# Substitutions in a minibinder against a DUF4911 domain-containing protein

The target was a DUF4911 domain-containing protein from the Bacteroidota/Chlorobiota group.

Target sequence: MTDQPEYEYSPLTRTLTEGGRSIEVYIFREKGAKTWFLEVVDDHDHSSVWEESFTSDAQALGMVQRIIREEGFVAFLGPGPDDEEEVTK

Starting binder sequence: QLELSLGLRFHRFIRFDRAELRKAIDDDDLSQDERQSIYREVIKIFLPLKDIIEEMSNDDLKELLRERFPDNPNVEAIVDGVILLRDSVAAARR

Structure prediction before any mutation:
Amino acid sequence: MTDQPEYEYSPLTRTLTEGGRSIEVYIFREKGAKTWFLEVVDDHDHSSVWEESFTSDAQALGMVQRIIREEGFVAFLGPGPDDEEEVTK
Amino acid sequence: QLELSLGLRFHRFIRFDRAELRKAIDDDDLSQDERQSIYREVIKIFLPLKDIIEEMSNDDLKELLRERFPDNPNVEAIVDGVILLRDSVAAARR
Repeated sequence: MTDQPEYEYSPLTRTLTEGGRSIEVYIFREKGAKTWFLEVVDDHDHSSVWEESFTSDAQALGMVQRIIREEGFVAFLGPGPDDEEEVTK
Repeated sequence: QLELSLGLRFHRFIRFDRAELRKAIDDDDLSQDERQSIYREVIKIFLPLKDIIEEMSNDDLKELLRERFPDNPNVEAIVDGVILLRDSVAAARR
């Protein structure tokens, strides 16, 4: 018996794939909590965790899908051998 | 430099190496479920306290966490994890 909190995953937790790369989308909360946290981990253990929680698990997944649609799958991938151009001004 | 991507504009993230964090909290006596729970707890503790933790010495941070979780049997793993997470996030921001 421990005092360690228990965590649960949303059924919307899933893996997304594109172009031979993949990301794991974890939507999780402490049991009993009302809001969800979001972690996205690429296939090289590069983790991105949102600082704020989401009101619903659907909103968390929707944010991931929106970023993919608007910025590309690469937005969640860690620094790699590929050079990326960035607009600085 | 400044990330103006859609994700940064609407939300802020922390970024880190998951494998390194898992190594910091790994213990042969822990089950996979316990390791996963500690991993999530480290993140949950860090997020609301990020700005404060980033300014604390290791000794002060250890004292804070031990005092806040005096009966948690995993407090030392949580301490190790929070320290590593702080350092990993800071390194990623450079």

All structures were modeled rather than measured, so every effect on binding is a prediction.

1. Changing binder serine 5 to asparagine, serine 37 to aspartate and glutamate 41 to glutamine gave a predicted loss against the starting design, which remained the parent. Ser37 had hydrogen-bonded to target Gln4 and the Pro5 backbone, and Glu41 to target Tyr7. Neither replacement kept these bonds, which may explain the loss.

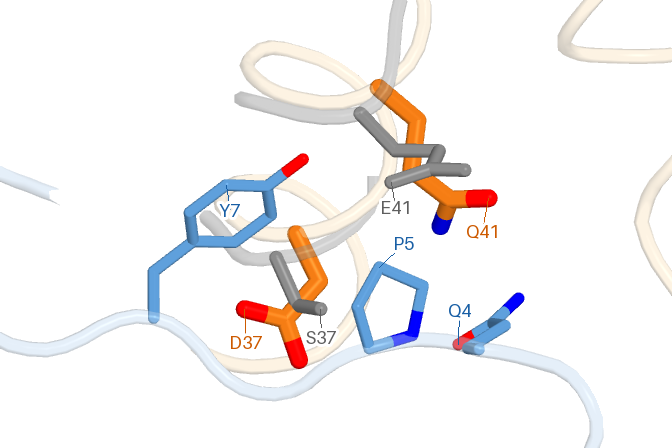
Glutamate 41 to glutamine and serine 37 to aspartate (old side chains gray, new orange), with target Gln4, Pro5 and Tyr7 (blue). Here and below, any dashes link polar atoms that lie close in one sampled model; the description keeps to bonds found in a majority of the models.

2. Glutamate 3 to arginine, phenylalanine 16 to arginine and serine 37 to glutamate produced a large predicted loss. The variant could not be placed reliably. In the parent, Phe16 lay against target Ser47 and Val49, a site probably ill suited to a charge.

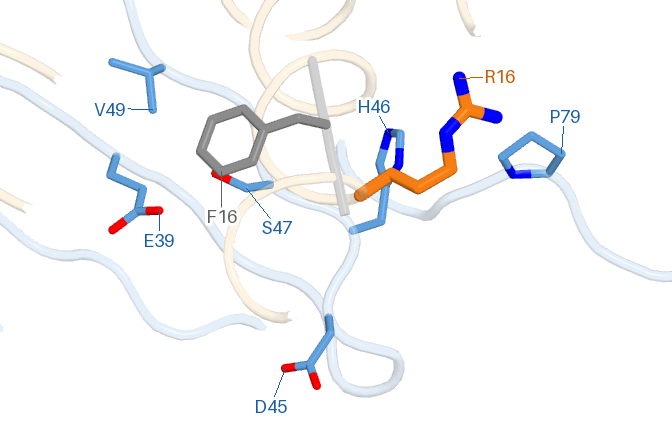
Phenylalanine 16 to arginine, overlaid on the parent's pose, near target Ser47 and Val49.

3. Arginine 18 to lysine, glutamine 36 to glutamate and isoleucine 43 to valine brought a large predicted loss. Arg18, in the binder's first helix, had formed salt bridges with target Glu24 and Asp45 and a hydrogen bond with Tyr26. Lysine, lacking arginine's broad guanidinium group, paired with target Glu39 instead. The shorter Val43 scarcely reached target Val49.

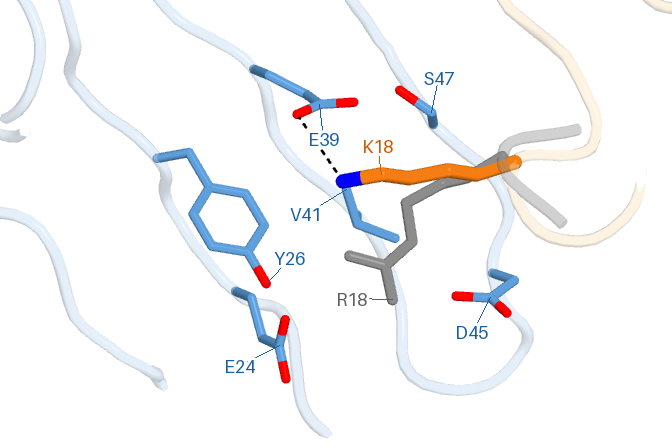
Arginine 18 to lysine, with target Glu24, Tyr26, Glu39 and Asp45.

4. With glutamate 3 to arginine, histidine 11 to tyrosine and phenylalanine 13 to methionine, the result was a predicted loss. Binder residue 11 traded target Trp50 for Met63, while Met13 kept target Trp50 and added Val49. These contacts offered no clear explanation.

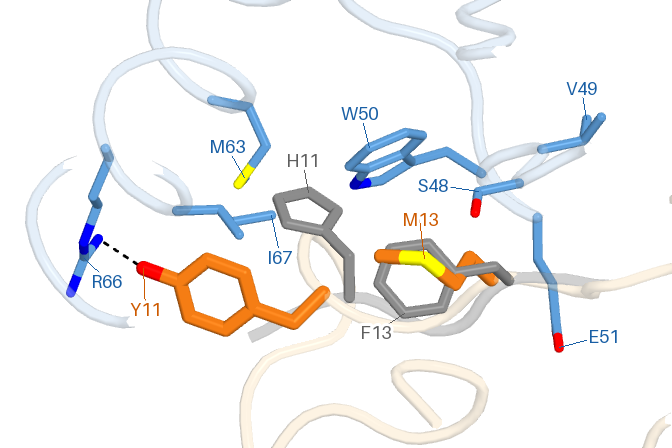
Phenylalanine 13 to methionine and histidine 11 to tyrosine, with target Val49, Trp50 and Met63.

5. Leucine 6 to tyrosine, alanine 19 to asparagine and leucine 47 to methionine led to a large predicted loss. Ala19 had rested against target Asp45, and Leu47 against target Phe37, Val49 and Glu51. Without a dependable model of the new complex, the cause stayed unclear.

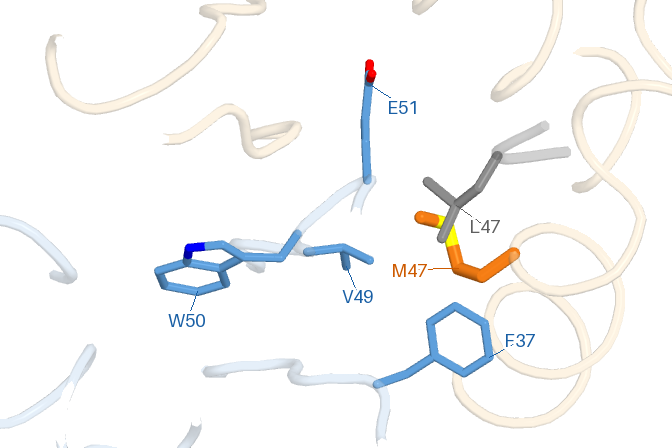
Leucine 47 to methionine, with target Phe37, Val49 and Glu51.

6. Substituting arginine 12 to glutamine, glutamate 41 to alanine and arginine 93 to lysine yielded a predicted loss. Gln12 kept the backbone hydrogen bond to target Glu51 but not the packing. Ala41 gave up contact with target Pro5 and the bond to Tyr7. Binder residue 93 lay outside the interface.

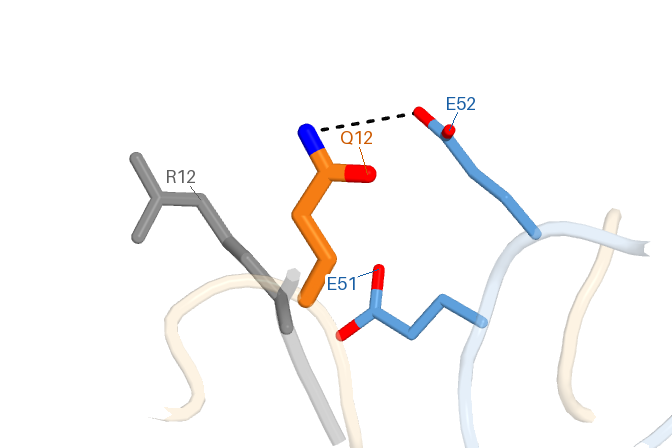
Arginine 12 to glutamine, with target Glu51 and Glu52.

7. Phenylalanine 13 to valine, serine 37 to asparagine and leucine 47 to alanine left predicted binding essentially unchanged, and the parent was kept. Val13 still met target Trp50, and Asn37 still bonded to the target's Pro5 backbone. Ala47 lost target Phe37 and Val49, perhaps offset by a new salt bridge from binder Lys50 to target Glu51.

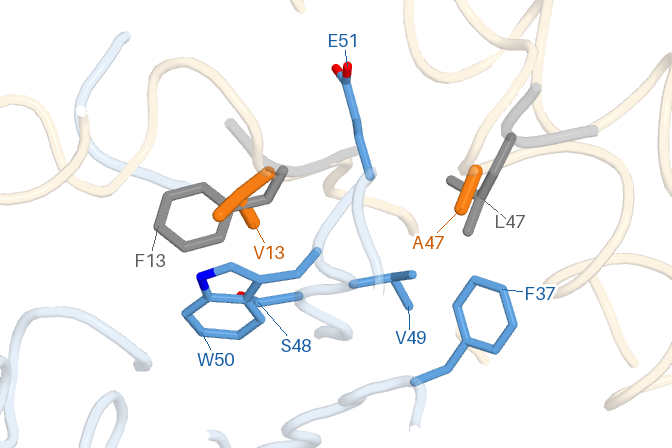
Leucine 47 to alanine and phenylalanine 13 to valine, with target Phe37, Val49 and Trp50.

8. Histidine 11 to tyrosine, arginine 15 to histidine and phenylalanine 16 to tyrosine caused a large predicted loss. The binder's placement became uncertain. Arg15, on the binder's strand, had hydrogen-bonded to target Ser48 and the Ala75 backbone. Histidine may have been too short for this, and Tyr16's hydroxyl may have fitted poorly.

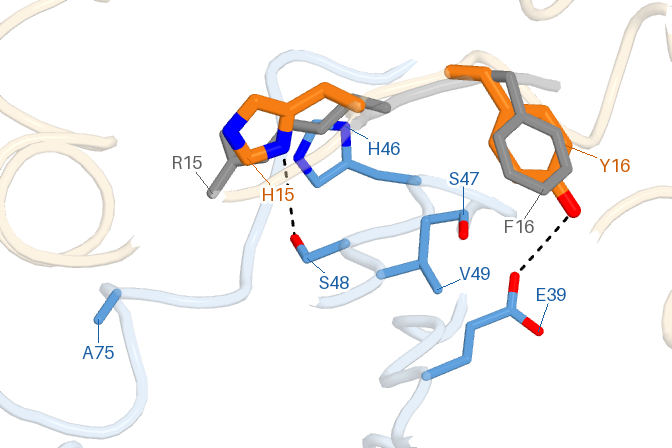
Phenylalanine 16 to tyrosine and arginine 15 to histidine, with target Ser47, Ser48, Val49 and Ala75.

9. The variant combining glutamate 41 to arginine, leucine 47 to phenylalanine and lysine 50 to glutamate showed a large predicted loss. No reliable arrangement emerged. Binder Leu47 and Lys50 had both adjoined target Glu51, so crowding or charge repulsion there was plausible.

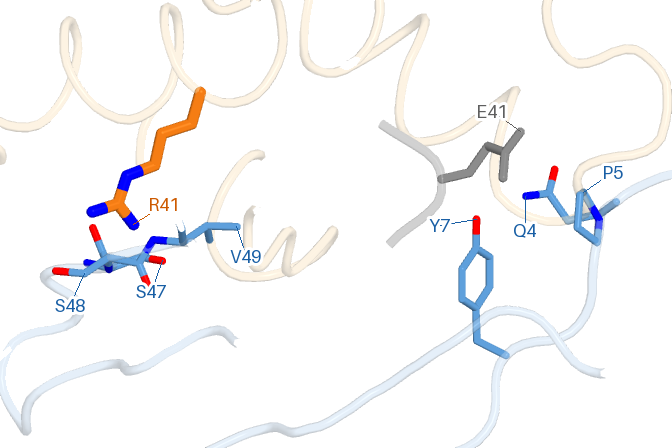
Glutamate 41 to arginine, overlaid on the parent's pose, with target Gln4, Pro5 and Tyr7.

10. Leucine 2 to tryptophan, serine 37 to asparagine and glutamate 41 to leucine gave a predicted gain, and this variant became the parent. In the binder's second helix, Asn37 hydrogen-bonded to the target's Tyr7 backbone, and Leu41 lay against target Pro5. Removing a negative charge near this acidic target may have helped, although other uncharged residues at 41 had accompanied losses. Trp2 made no lasting contact, and no substitution could be credited alone.

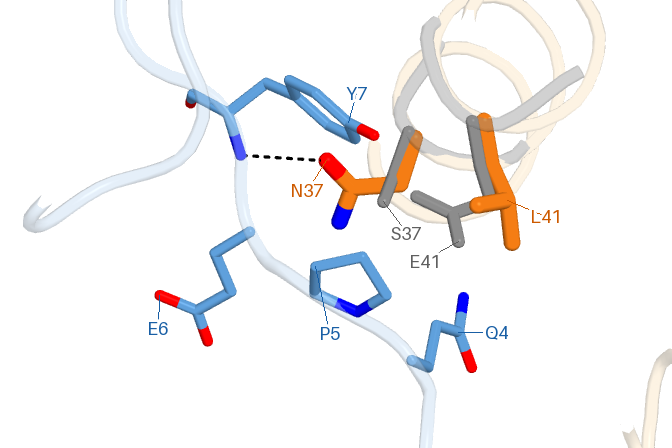
Serine 37 to asparagine and glutamate 41 to leucine, with target Gln4 through Tyr7.

11. Adding histidine 11 to leucine, glutamine 36 to phenylalanine and arginine 40 to histidine produced a predicted gain, and all were carried into the new parent. Phe36 exchanged a hydrogen bond to target Tyr9 for packing along Tyr7, Glu8 and Tyr9. His40 lost the salt bridge to target Glu39 but preserved contacts with Tyr7, Tyr9 and Phe28, including the Tyr9 hydrogen bond. Leu11 stayed against target Trp50. Fuller coverage of the target's aromatic patch may have outweighed the lost polar bonds.

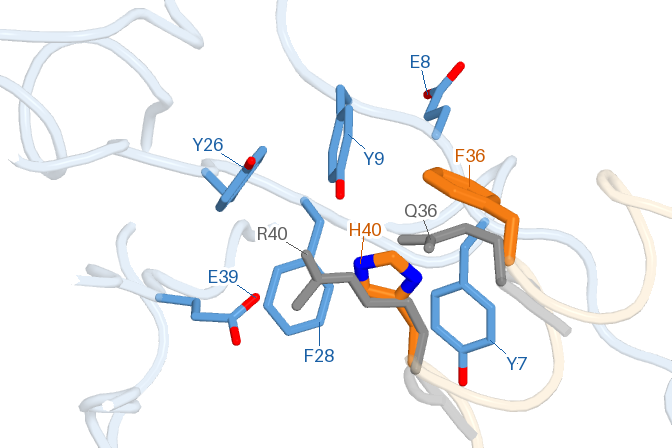
Arginine 40 to histidine and glutamine 36 to phenylalanine, with target Tyr7, Tyr9, Phe28 and Glu39.

12. Asparagine 37 to arginine, isoleucine 43 to leucine and leucine 47 to isoleucine resulted in a predicted loss. Arg37 lost the bond to the target's Tyr7 backbone, Leu43 kept target Val49, and Ile47 withdrew from target Phe37 and Val49. Variant 7 had tolerated a similar withdrawal, making Arg37 the likelier cause.

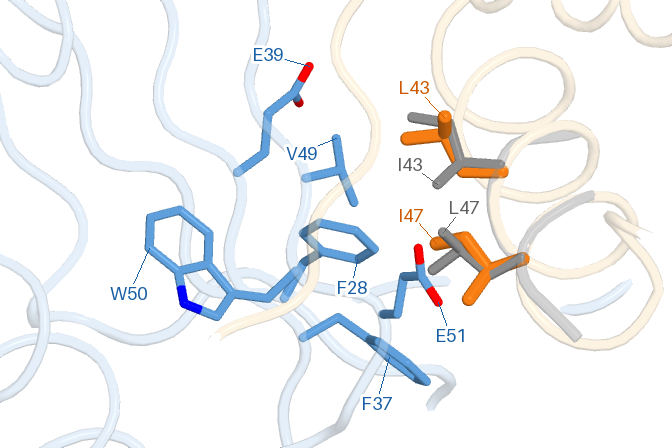
Leucine 47 to isoleucine and isoleucine 43 to leucine, with target Phe37, Val49 and Glu51.

13. Phenylalanine 13 to valine, isoleucine 14 to arginine and leucine 47 to alanine gave a large predicted loss. Arg14 retained the backbone bond to target Val49 but lost isoleucine's nonpolar contact with it. The other substitutions had been tolerated in variant 7, albeit in an earlier parent, which suggested that Arg14 was responsible.

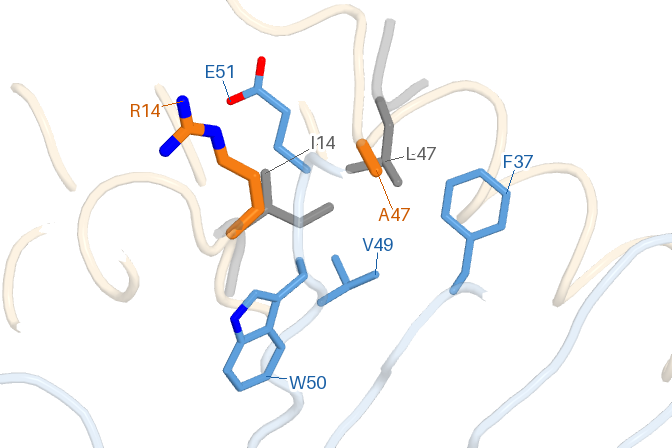
Isoleucine 14 to arginine and leucine 47 to alanine, with target Phe37, Val49 and Glu51.

14. For leucine 8 to tryptophan, phenylalanine 36 to tyrosine and proline 73 to serine, the predicted loss was large. Trp8 kept Met63 and Ile67 on the target's helix and added Glu71. However, Tyr36 lost target Glu8, Ser73 lost target Gln4, and binder Asn37, Leu41 and Leu47 each shed packing, suggesting that the second helix sat less snugly.

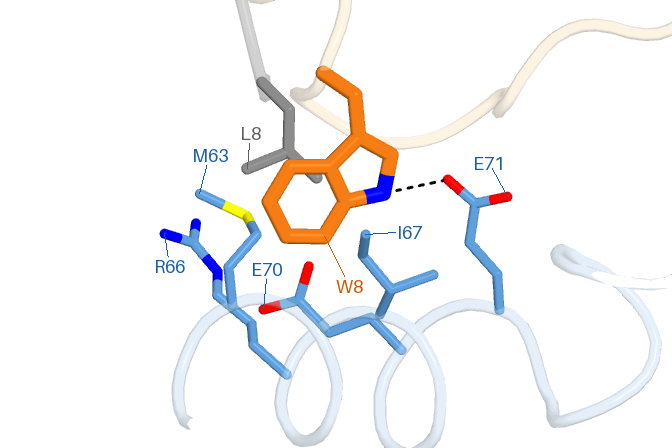
Leucine 8 to tryptophan, with target Met63, Ile67 and Glu71.

15. Leucine 6 to alanine, phenylalanine 13 to valine and asparagine 58 to aspartate made no appreciable predicted difference and were not retained. Val13 again touched target Ser48 and Trp50, implying that a ring was unnecessary there. Binder residue 6 only grazed target Glu71, and binder residue 58 made no stable contact.

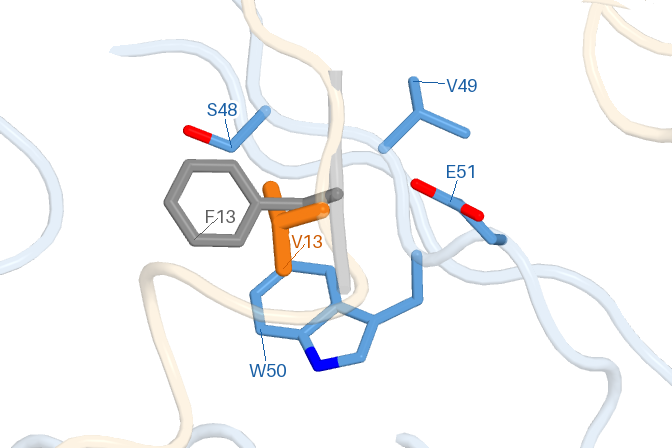
Phenylalanine 13 to valine, with target Ser48 and Trp50.

16. Phenylalanine 16 to threonine, histidine 40 to leucine and aspartate 71 to asparagine incurred a large predicted loss. The complex could not be modeled with confidence. Threonine offered less surface to cover target Val49, and leucine could not reproduce His40's hydrogen bond to target Tyr9. Either might have contributed.

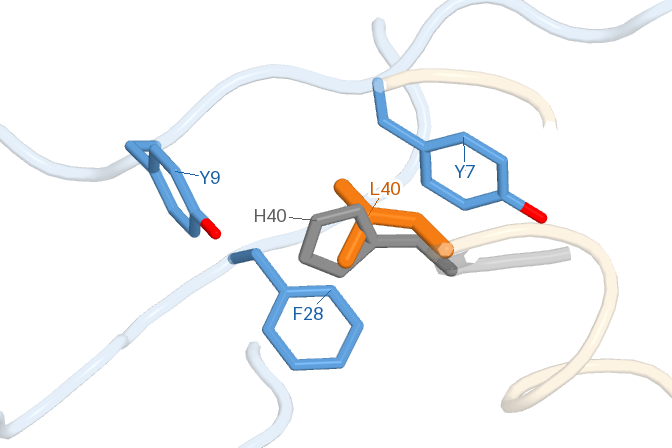
Histidine 40 to leucine, with target Tyr7, Tyr9 and Phe28.

17. Changing phenylalanine 16 to aspartate, lysine 50 to leucine and asparagine 72 to glycine brought a large predicted loss. The binding position was again unresolved. Aspartate probably suited Phe16's site on target Val49 poorly, and glycine may have loosened the loop where Asn72 had contacted target Asp3 and Gln4.

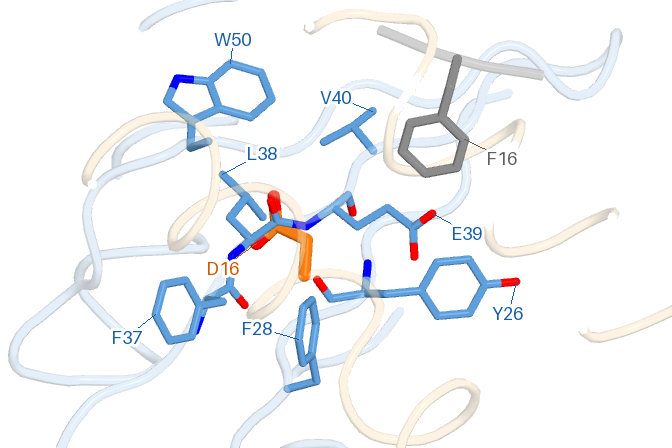
Phenylalanine 16 to aspartate, overlaid on the parent's pose, with target Phe28, Phe37 and Glu39.

18. Isoleucine 14 to phenylalanine, tyrosine 39 to glutamine and aspartate 71 to tyrosine produced a large predicted loss. The binder shifted, and these positions lost their respective hydrogen bonds to target Val49, Glu39 and Asp3. Binder Arg18 also parted from target Glu24 and Tyr26. A bulky ring at 14 may have disrupted the strand pairing, though its effect was not isolated.

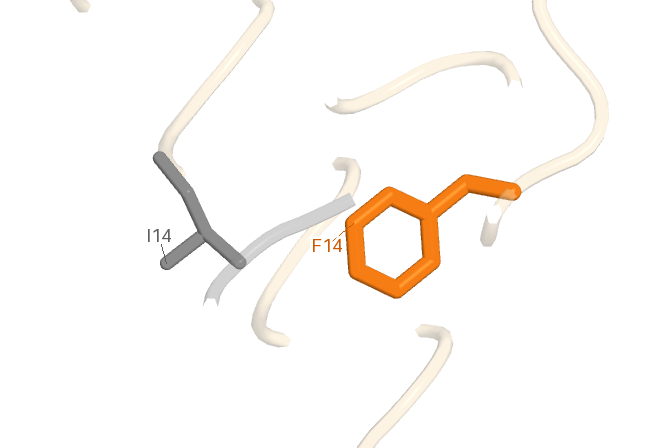
Isoleucine 14 to phenylalanine, with the parent overlaid on the variant's pose.

The best design overall was variant 11, a predicted gain over the start that carried Trp2, Leu11, Phe36, Asn37, His40 and Leu41.

Final binder sequence: QWELSLGLRFLRFIRFDRAELRKAIDDDDLSQDERFNIYHLVIKIFLPLKDIIEEMSNDDLKELLRERFPDNPNVEAIVDGVILLRDSVAAARR

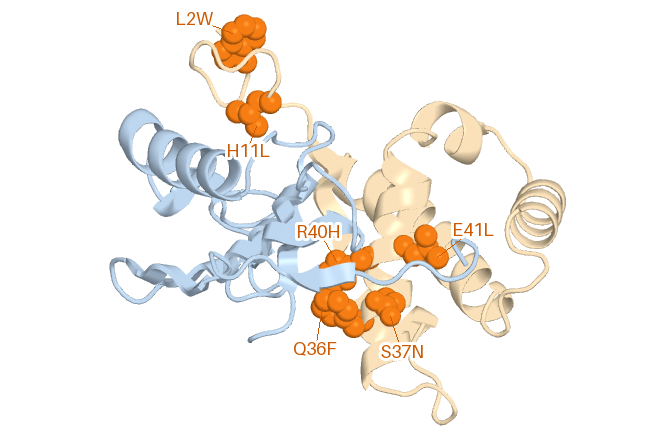
The final complex, with the target pale blue, the binder pale orange and side chains differing from the start as orange spheres.

The predictions favored a binder whose residues 12, 14 and 16 paired backbone to backbone with target Glu51, Val49 and Ser47. They favored nonpolar Ile14 and Phe16 over target Val49, followed by Arg18 bridging target Glu24 and Asp45. Along the binder's second helix, they preferred Phe36 and a hydrogen-bonding His40 against target Tyr7 and Tyr9, neutral polar Asn37 at the target's backbone, and nonpolar Leu41 beside target Pro5. Binder position 13 tolerated valine, and 47 tolerated alanine in one combination.

Because substitutions came in groups, these individual preferences remained inferences. The predictions argued against replacing binder Phe16, placing arginine or phenylalanine at 14, shortening Arg18 to lysine, or putting either charge at 37.